# Designing a minibinder for a Vibrio lipoprotein

Our target was a lipoprotein from Vibrio: MYKLISLLGLVSLFACASQDNAPTSEALIEAIGETPYSAVVILTGFEGPEKDGGDNYYKVQAKVLDGVRGHITTNITFDMYTEIGDSPKIGNDPIIITLCHDEQGYYWSGTGSEFKATQEQILLAKEAAKNLSDKQRVFAHCDQ

The starting binder was: QPDFPRAPLRRLDRLARRIAALPAAKRKKLRQIANSYIYKLGEALGWDAKRYYQSRFRARLRELLAAA

The predicted pose of the binder on its target:
Amino acid sequence: MYKLISLLGLVSLFACASQDNAPTSEALIEAIGETPYSAVVILTGFEGPEKDGGDNYYKVQAKVLDGVRGHITTNITFDMYTEIGDSPKIGNDPIIITLCHDEQGYYWSGTGSEFKATQEQILLAKEAAKNLSDKQRVFAHCDQ
Amino acid sequence: QPDFPRAPLRRLDRLARRIAALPAAKRKKLRQIANSYIYKLGEALGWDAKRYYQSRFRARLRELLAAA
Repeated sequence: MYKLISLLGLVSLFACASQDNAPTSEALIEAIGETPYSAVVILTGFEGPEKDGGDNYYKVQAKVLDGVRGHITTNITFDMYTEIGDSPKIGNDPIIITLCHDEQGYYWSGTGSEFKATQEQILLAKEAAKNLSDKQRVFAHCDQ
Repeated sequence: QPDFPRAPLRRLDRLARRIAALPAAKRKKLRQIANSYIYKLGEALGWDAKRYYQSRFRARLRELLAAA
């Protein structure tokens, strides 16, 4: 009885949630609120090792198209550590990037720091940032 | 609320201890690894699970850093 309910619930939720490929609204809202910086960008290049199957470290270059949080208005670089199989996605498609900052500069907080920048996601990101306090000191994704 | 697997808590505890053992300037890489793992747990188990594991990891790391 409870096993049947779990299976049906799982199938129903998956079927209802698969209407588009946009990231979940909750993930984007949290990433915006738990990092001090975010922007709509195009990734333009990177420095770092490729092809070791576990590329460890990249310095990624990004063209800023629109700021979301933290007054990012020009081209930036950021540090990116990835697990095996991931790499920076260079291309013409904009993304929303969420970033931390330390004395060495900007860095992403890991998988879950970037989102497709559809018009719908950009509007959601800007709405999420609109009421955030500039006095926020603790950012869960950065663990300062 | 559902019972989330216990094995991820053990891995997150190991990551938290490794992070706390490093100087602050050296923690960034392991923090990114832990965050990526928690996010992937959310993809596999749902966003409630992501929030659960993130909360448990942050609490443990705060405890370890306060004791140092």

All structures here were computed, so every effect on binding is a prediction rather than a measurement.

## Around the target's Ser109 loop

The first mutant paired K40R with R58T, and the prediction, in short, was neutral. On binder helix 2, Arg40 kept lysine's salt bridge to target Glu83 but left Thr111. On helix 3, Thr58 lost arginine's contacts with target Ala140 and Asp143. A new hydrogen bond from binder Arg31 to that alanine's backbone may have compensated.

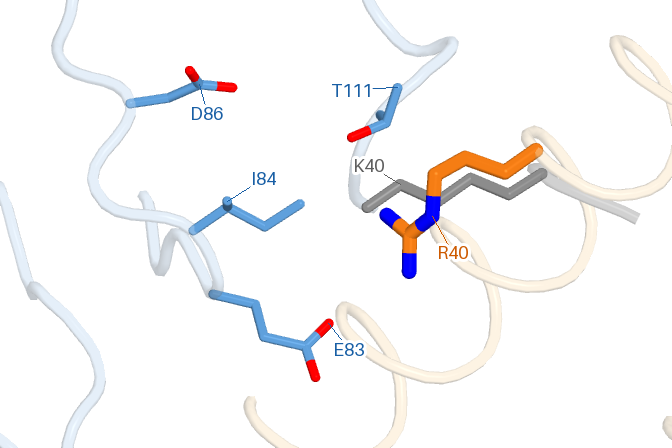
K40R, with the old side chain gray, the new one orange, and target Glu83, Asp86 and Thr111 blue. Each close-up shows one of several predicted models, with close polar atoms joined by dashes; some don't hold up in repeat predictions, and the text doesn't count them.

By the model's reckoning, S36N bound more weakly than the working design, still our starting sequence. Asparagine kept serine's hydrogen bonds to target Thr111, but its packing shifted to Gly110, and binder Lys40 lost touch with that threonine. The larger side chain perhaps fitted this loop less well.

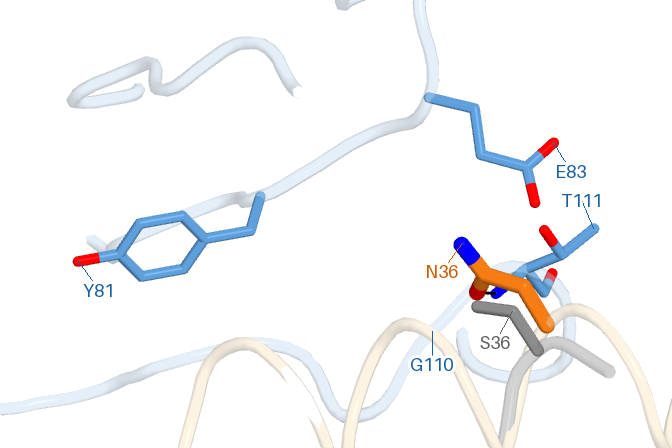
S36N beside target Gly110 and Thr111.

When N35D was introduced, the predicted complex was far weaker. Binder Asn35 had hydrogen-bonded to the target backbone at Ser109 and His141. The mutant could not be placed reliably, but aspartate lacks the amide's hydrogen-bond donor and brings negative charge to an acidic surface, both plausible costs.

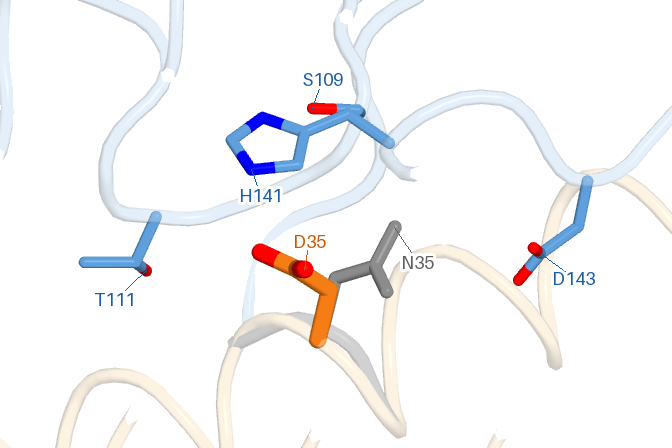
N35D laid onto the earlier pose, with target Ser109, His141 and Asp143.

The expected effect of Q32L with R58I was neither stronger nor weaker binding. Binder Leu32 gave up glutamine's hydrogen bonds to target Tyr81 and Trp108 but lay against Tyr81, Tyr107 and Ser109. Binder Ile58 lost the salt bridge to target Asp143 and only grazed Ala140. Hydrophobic packing may have offset the polar losses.

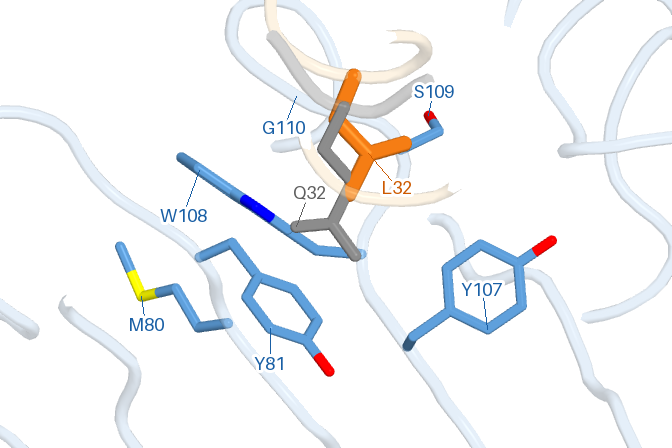
Q32L among target Tyr81, Tyr107, Trp108 and Ser109.

The K40Y mutant was predicted to bind as well as the working design. Tyrosine traded the salt bridge with target Glu83 for a hydrogen bond to Thr111. Binder Arg11 took over that glutamate, which probably evened the exchange.

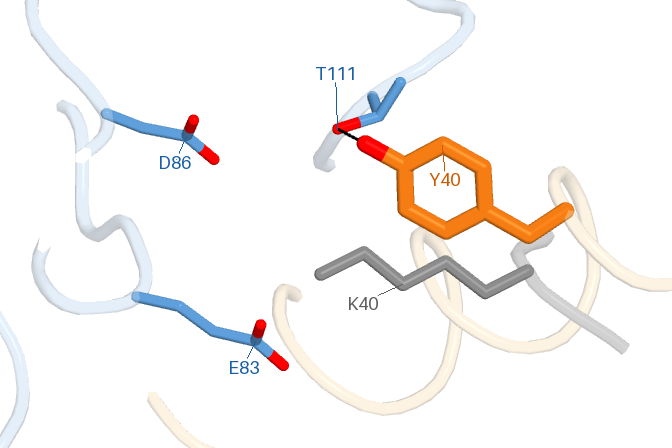
K40Y near target Glu83, Asp86 and Thr111.

For Y39W, the computed verdict was an improvement. On helix 2, tyrosine had rested against target Thr111 and Gly112, and the broader tryptophan ring also reached Ala27 and Phe115, presumably burying more nonpolar surface. Binder Arg11 and Ile33 gained contacts too. This became the working design.

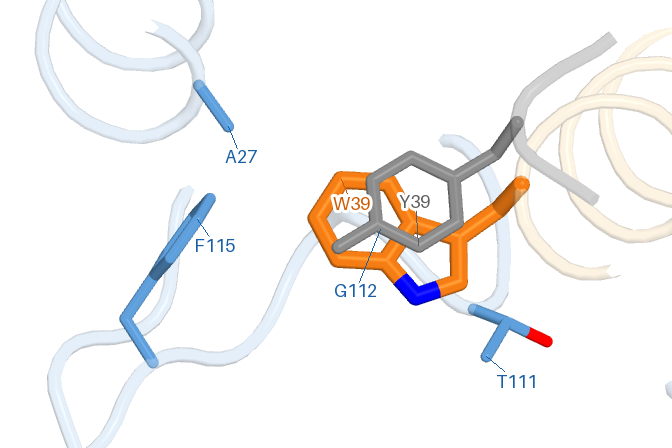
Y39W with target Ala27, Thr111, Gly112 and Phe115.

The model rated Q32T with R51K a stronger binder than that design, and both changes stayed. Binder Thr32 still nestled against target Tyr81, Trp108 and Ser109, though of glutamine's hydrogen bonds it kept only that to the Trp108 backbone. Binder Lys51 bridged to target Glu26, as arginine had. Nearby, binder Lys28 and Arg31 gained contacts, suggesting a better-seated helix, but we cannot credit either change alone.

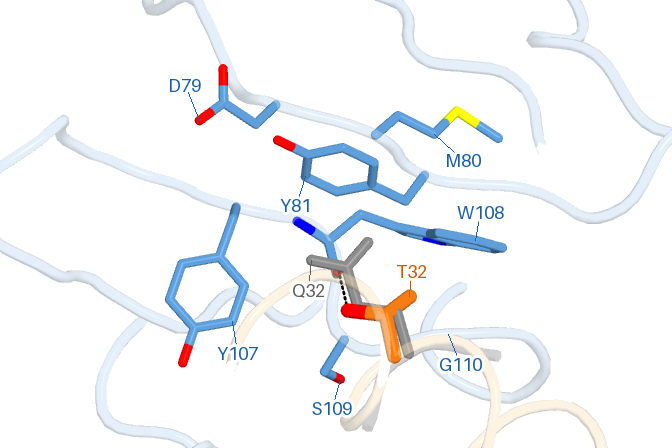
Q32T among target Tyr81, Trp108 and Ser109.

When S36N was introduced into this new background, the modelled complex was weaker. Asparagine engaged target Gly110 and gave up serine's hydrogen bonds and packing with Thr111. Both tests suggested that the smaller serine suited this spot.

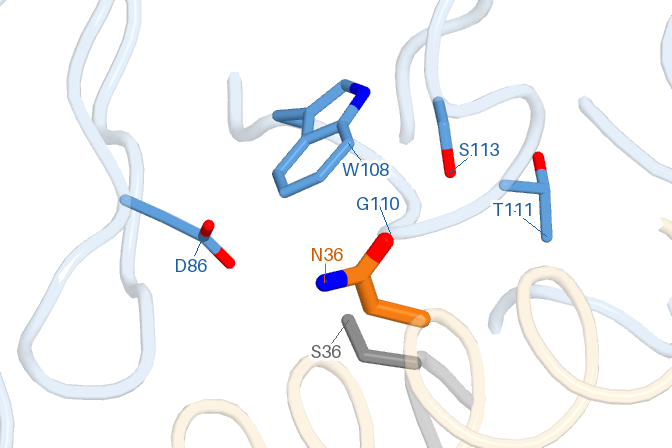
S36N near target Trp108, Gly110 and Thr111.

## Helix 2 and the loop leading into it

The predicted effect of A25G was stronger binding. In the binder's loop, alanine had merely brushed target Gln104, whereas glycine made a backbone hydrogen bond to Asp143. Glycine's flexibility may have allowed that approach, and it joined the working design.

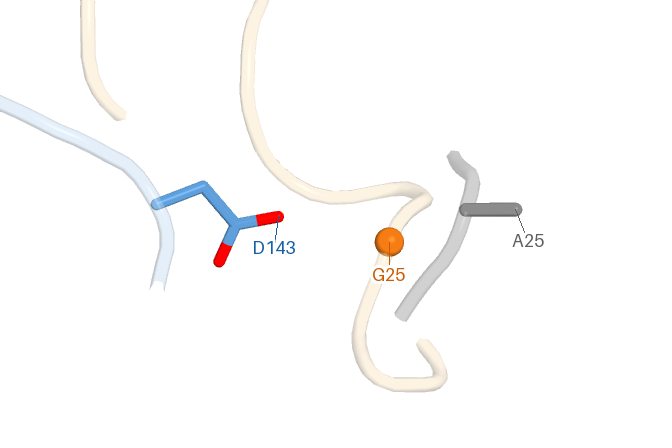
A25G beside target Asp143.

The K28R mutant was expected to match the working design. Like lysine, arginine formed salt bridges with target Asp79 and Asp102, and an added hydrogen bond to the Gly105 backbone brought no evident benefit. The shared positive charge seemed to be what counted, and lysine stayed.

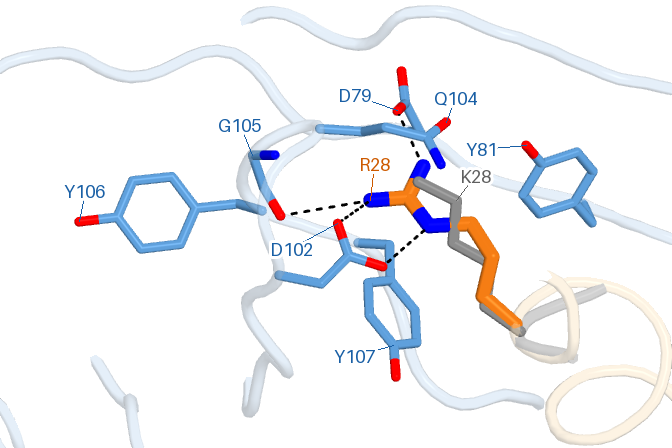
K28R with target Asp79, Asp102 and Gly105.

For I33T with L45Q, the prediction was a large setback. Binder Ile33 had sat against target Asp55, Thr82 and Glu83, while binder Leu45 hardly reached target Gln19. No dependable complex emerged. Making both hydrophobic residues polar could have disturbed the interface, the binder's own fold, or both.

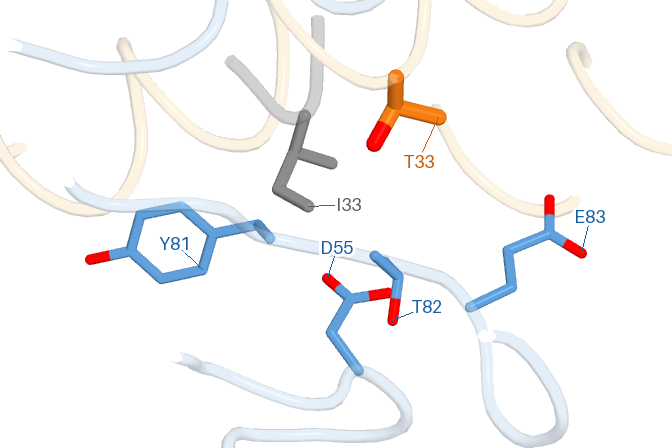
I33T near target Asp55, Thr82 and Glu83.

## Across helices 2 and 3

By the model's estimate, R58M weakened binding. Binder Arg58 now bridged to target Glu34 and touched Ala140, and methionine held neither. Binder Thr32 and Ser36 lost contacts as well. The earlier, neutral replacements here had come paired with other changes and before the Glu34 bridge appeared, which might explain the difference.

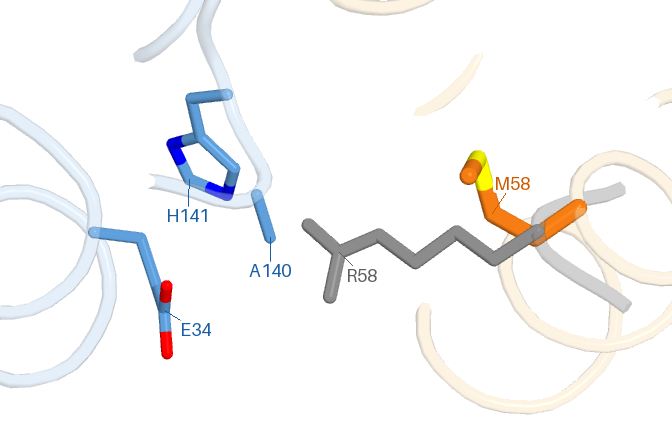
R58M with target Glu34, Ala140 and His141.

When W39Y restored tyrosine, the predicted complex was about as tight, and tryptophan stayed. Both rings touched target Ala27, Thr111 and Gly112. Tryptophan no longer reached target Phe115 in this background, so its earlier advantage may have depended on context.

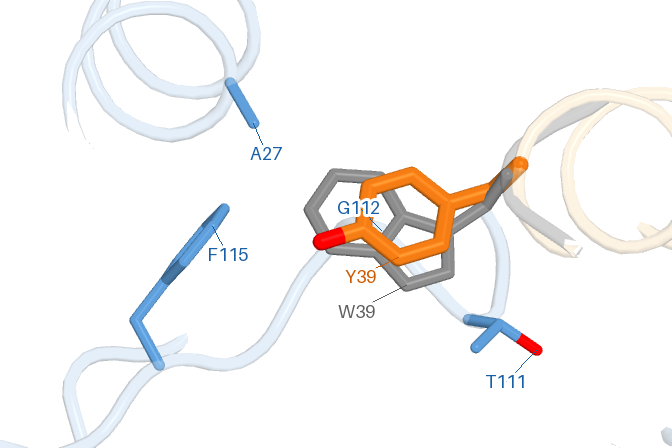
W39Y beside target Ala27, Thr111, Gly112 and Phe115.

The computed effect of W47D with Q54N was weaker binding. Binder Trp47 had covered target Ala22, Pro23, Glu26 and Ala27, whereas aspartate put a negative charge beside Glu26. The binder's shorter Asn54 lost the hydrogen bond to target Glu30, and binder Lys50 lost its salt bridge there. Any of these could have contributed.

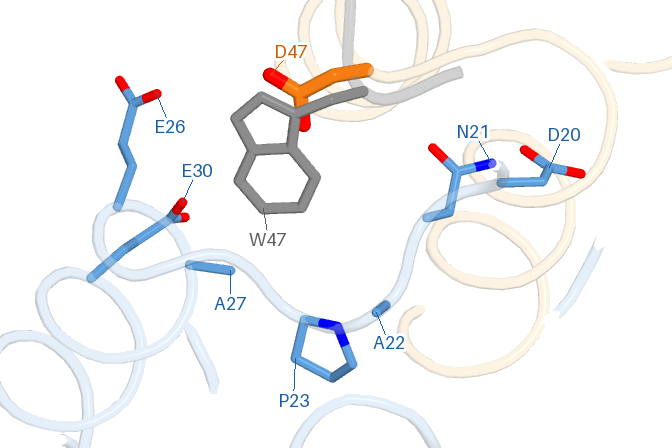
W47D near target Ala22, Pro23, Glu26 and Ala27.

The mutant combining K28E and A44L was predicted to bind far less tightly. Binder Lys28 had paired with target Asp79 and Asp102, while binder Ala44 only skimmed target Gln19. Repulsion between glutamate and those aspartates was the natural suspect, but without a trustworthy structure or separate tests, we cannot exclude the leucine.

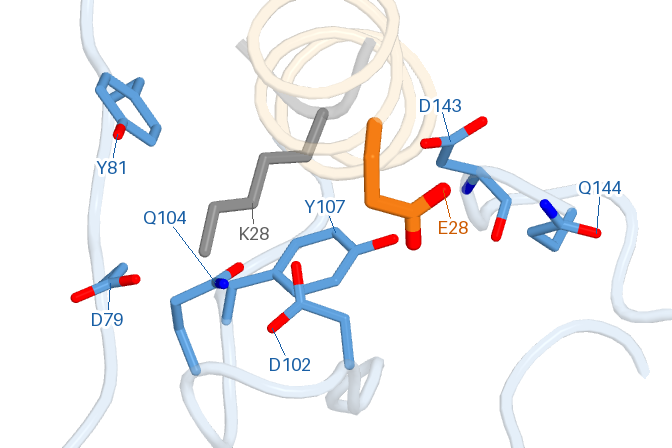
K28E laid onto the earlier pose, with target Asp79, Tyr81 and Asp102.

For W47Y with A68Q, the computed result was neutral, and neither was kept. Binder Tyr47 covered less of the target but still met Glu26 and Ala27 and hydrogen-bonded to Glu30, so another aromatic ring apparently sufficed. The binder's last residue made no lasting target contact in either form.

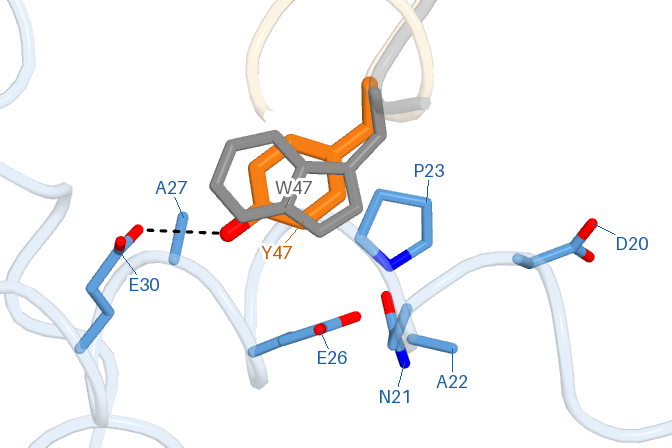
W47Y with target Glu26, Ala27 and Glu30.

The model judged R27N a far weaker binder than the working design. Early in helix 2, binder Arg27 had leaned against target Asp143 and hydrogen-bonded to it through its own backbone. Asparagine did neither, perhaps because it is shorter and less suited to a helix, and binder Arg31 lost its bond to target Ala140.

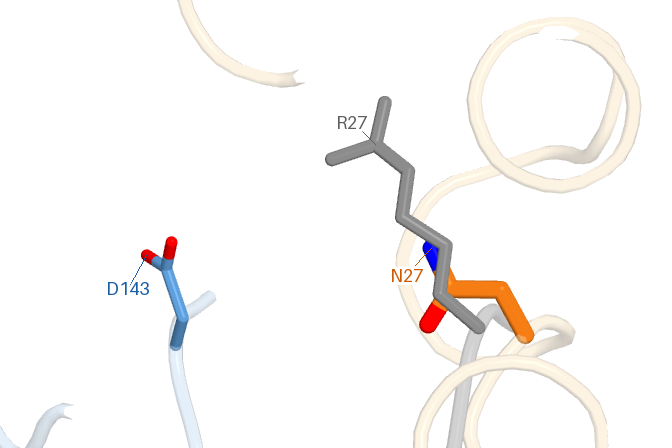
R27N beside target Asp143.

When T32W was introduced, the predicted complex was much weaker. Tryptophan reached beyond threonine's partners to target Asp55, Thr82 and Gly110, but lost the hydrogen bond to the Trp108 backbone. Binder Arg11, Lys28 and Ile33 all lost contacts, so the bulky ring probably gained ground at their expense.

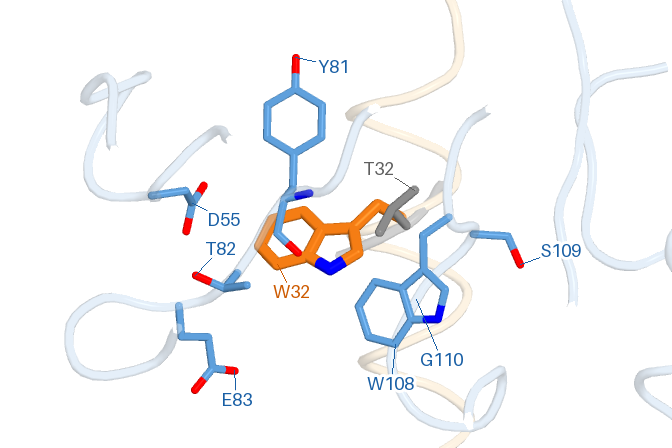
T32W among target Asp55, Tyr81, Thr82, Trp108 and Gly110.

## The whole interface

The best design carried A25G, Q32T, Y39W and R51K, and was predicted to bind far better than the start: QPDFPRAPLRRLDRLARRIAALPAGKRKKLRTIANSYIWKLGEALGWDAKKYYQSRFRARLRELLAAA

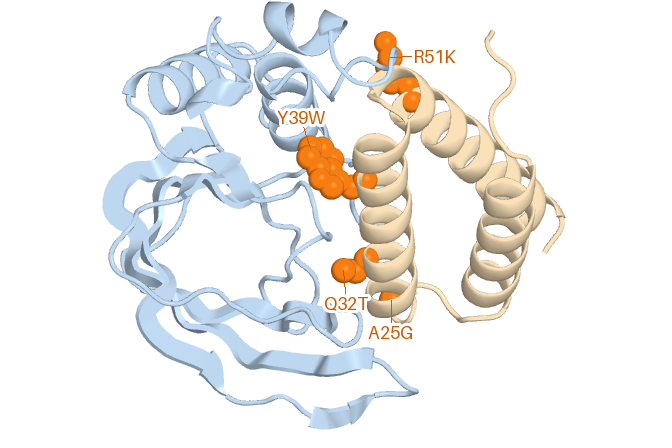
The final complex, with the target pale blue, the binder pale orange, and side chains that differ from the start as orange spheres.

So what did this target want? The predictions favored positive side chains facing its acids: Lys or Arg at binder position 28, Arg27 against target Asp143 and, in the later background, Arg58 near target Glu34. Along the target's Ser109 loop, they favored the binder's compact hydrogen-bonding residues, Thr32, Asn35 and Ser36. They also favored glycine at binder position 25 and aromatic rings at 39 and 47, with less direct support for hydrophobic Ile33.

They argued against extra bulk at 36, tryptophan at 32, asparagine at 27 and aspartate at 35. Acids at 28 and 47 also looked worth avoiding, although each was tested only alongside another change.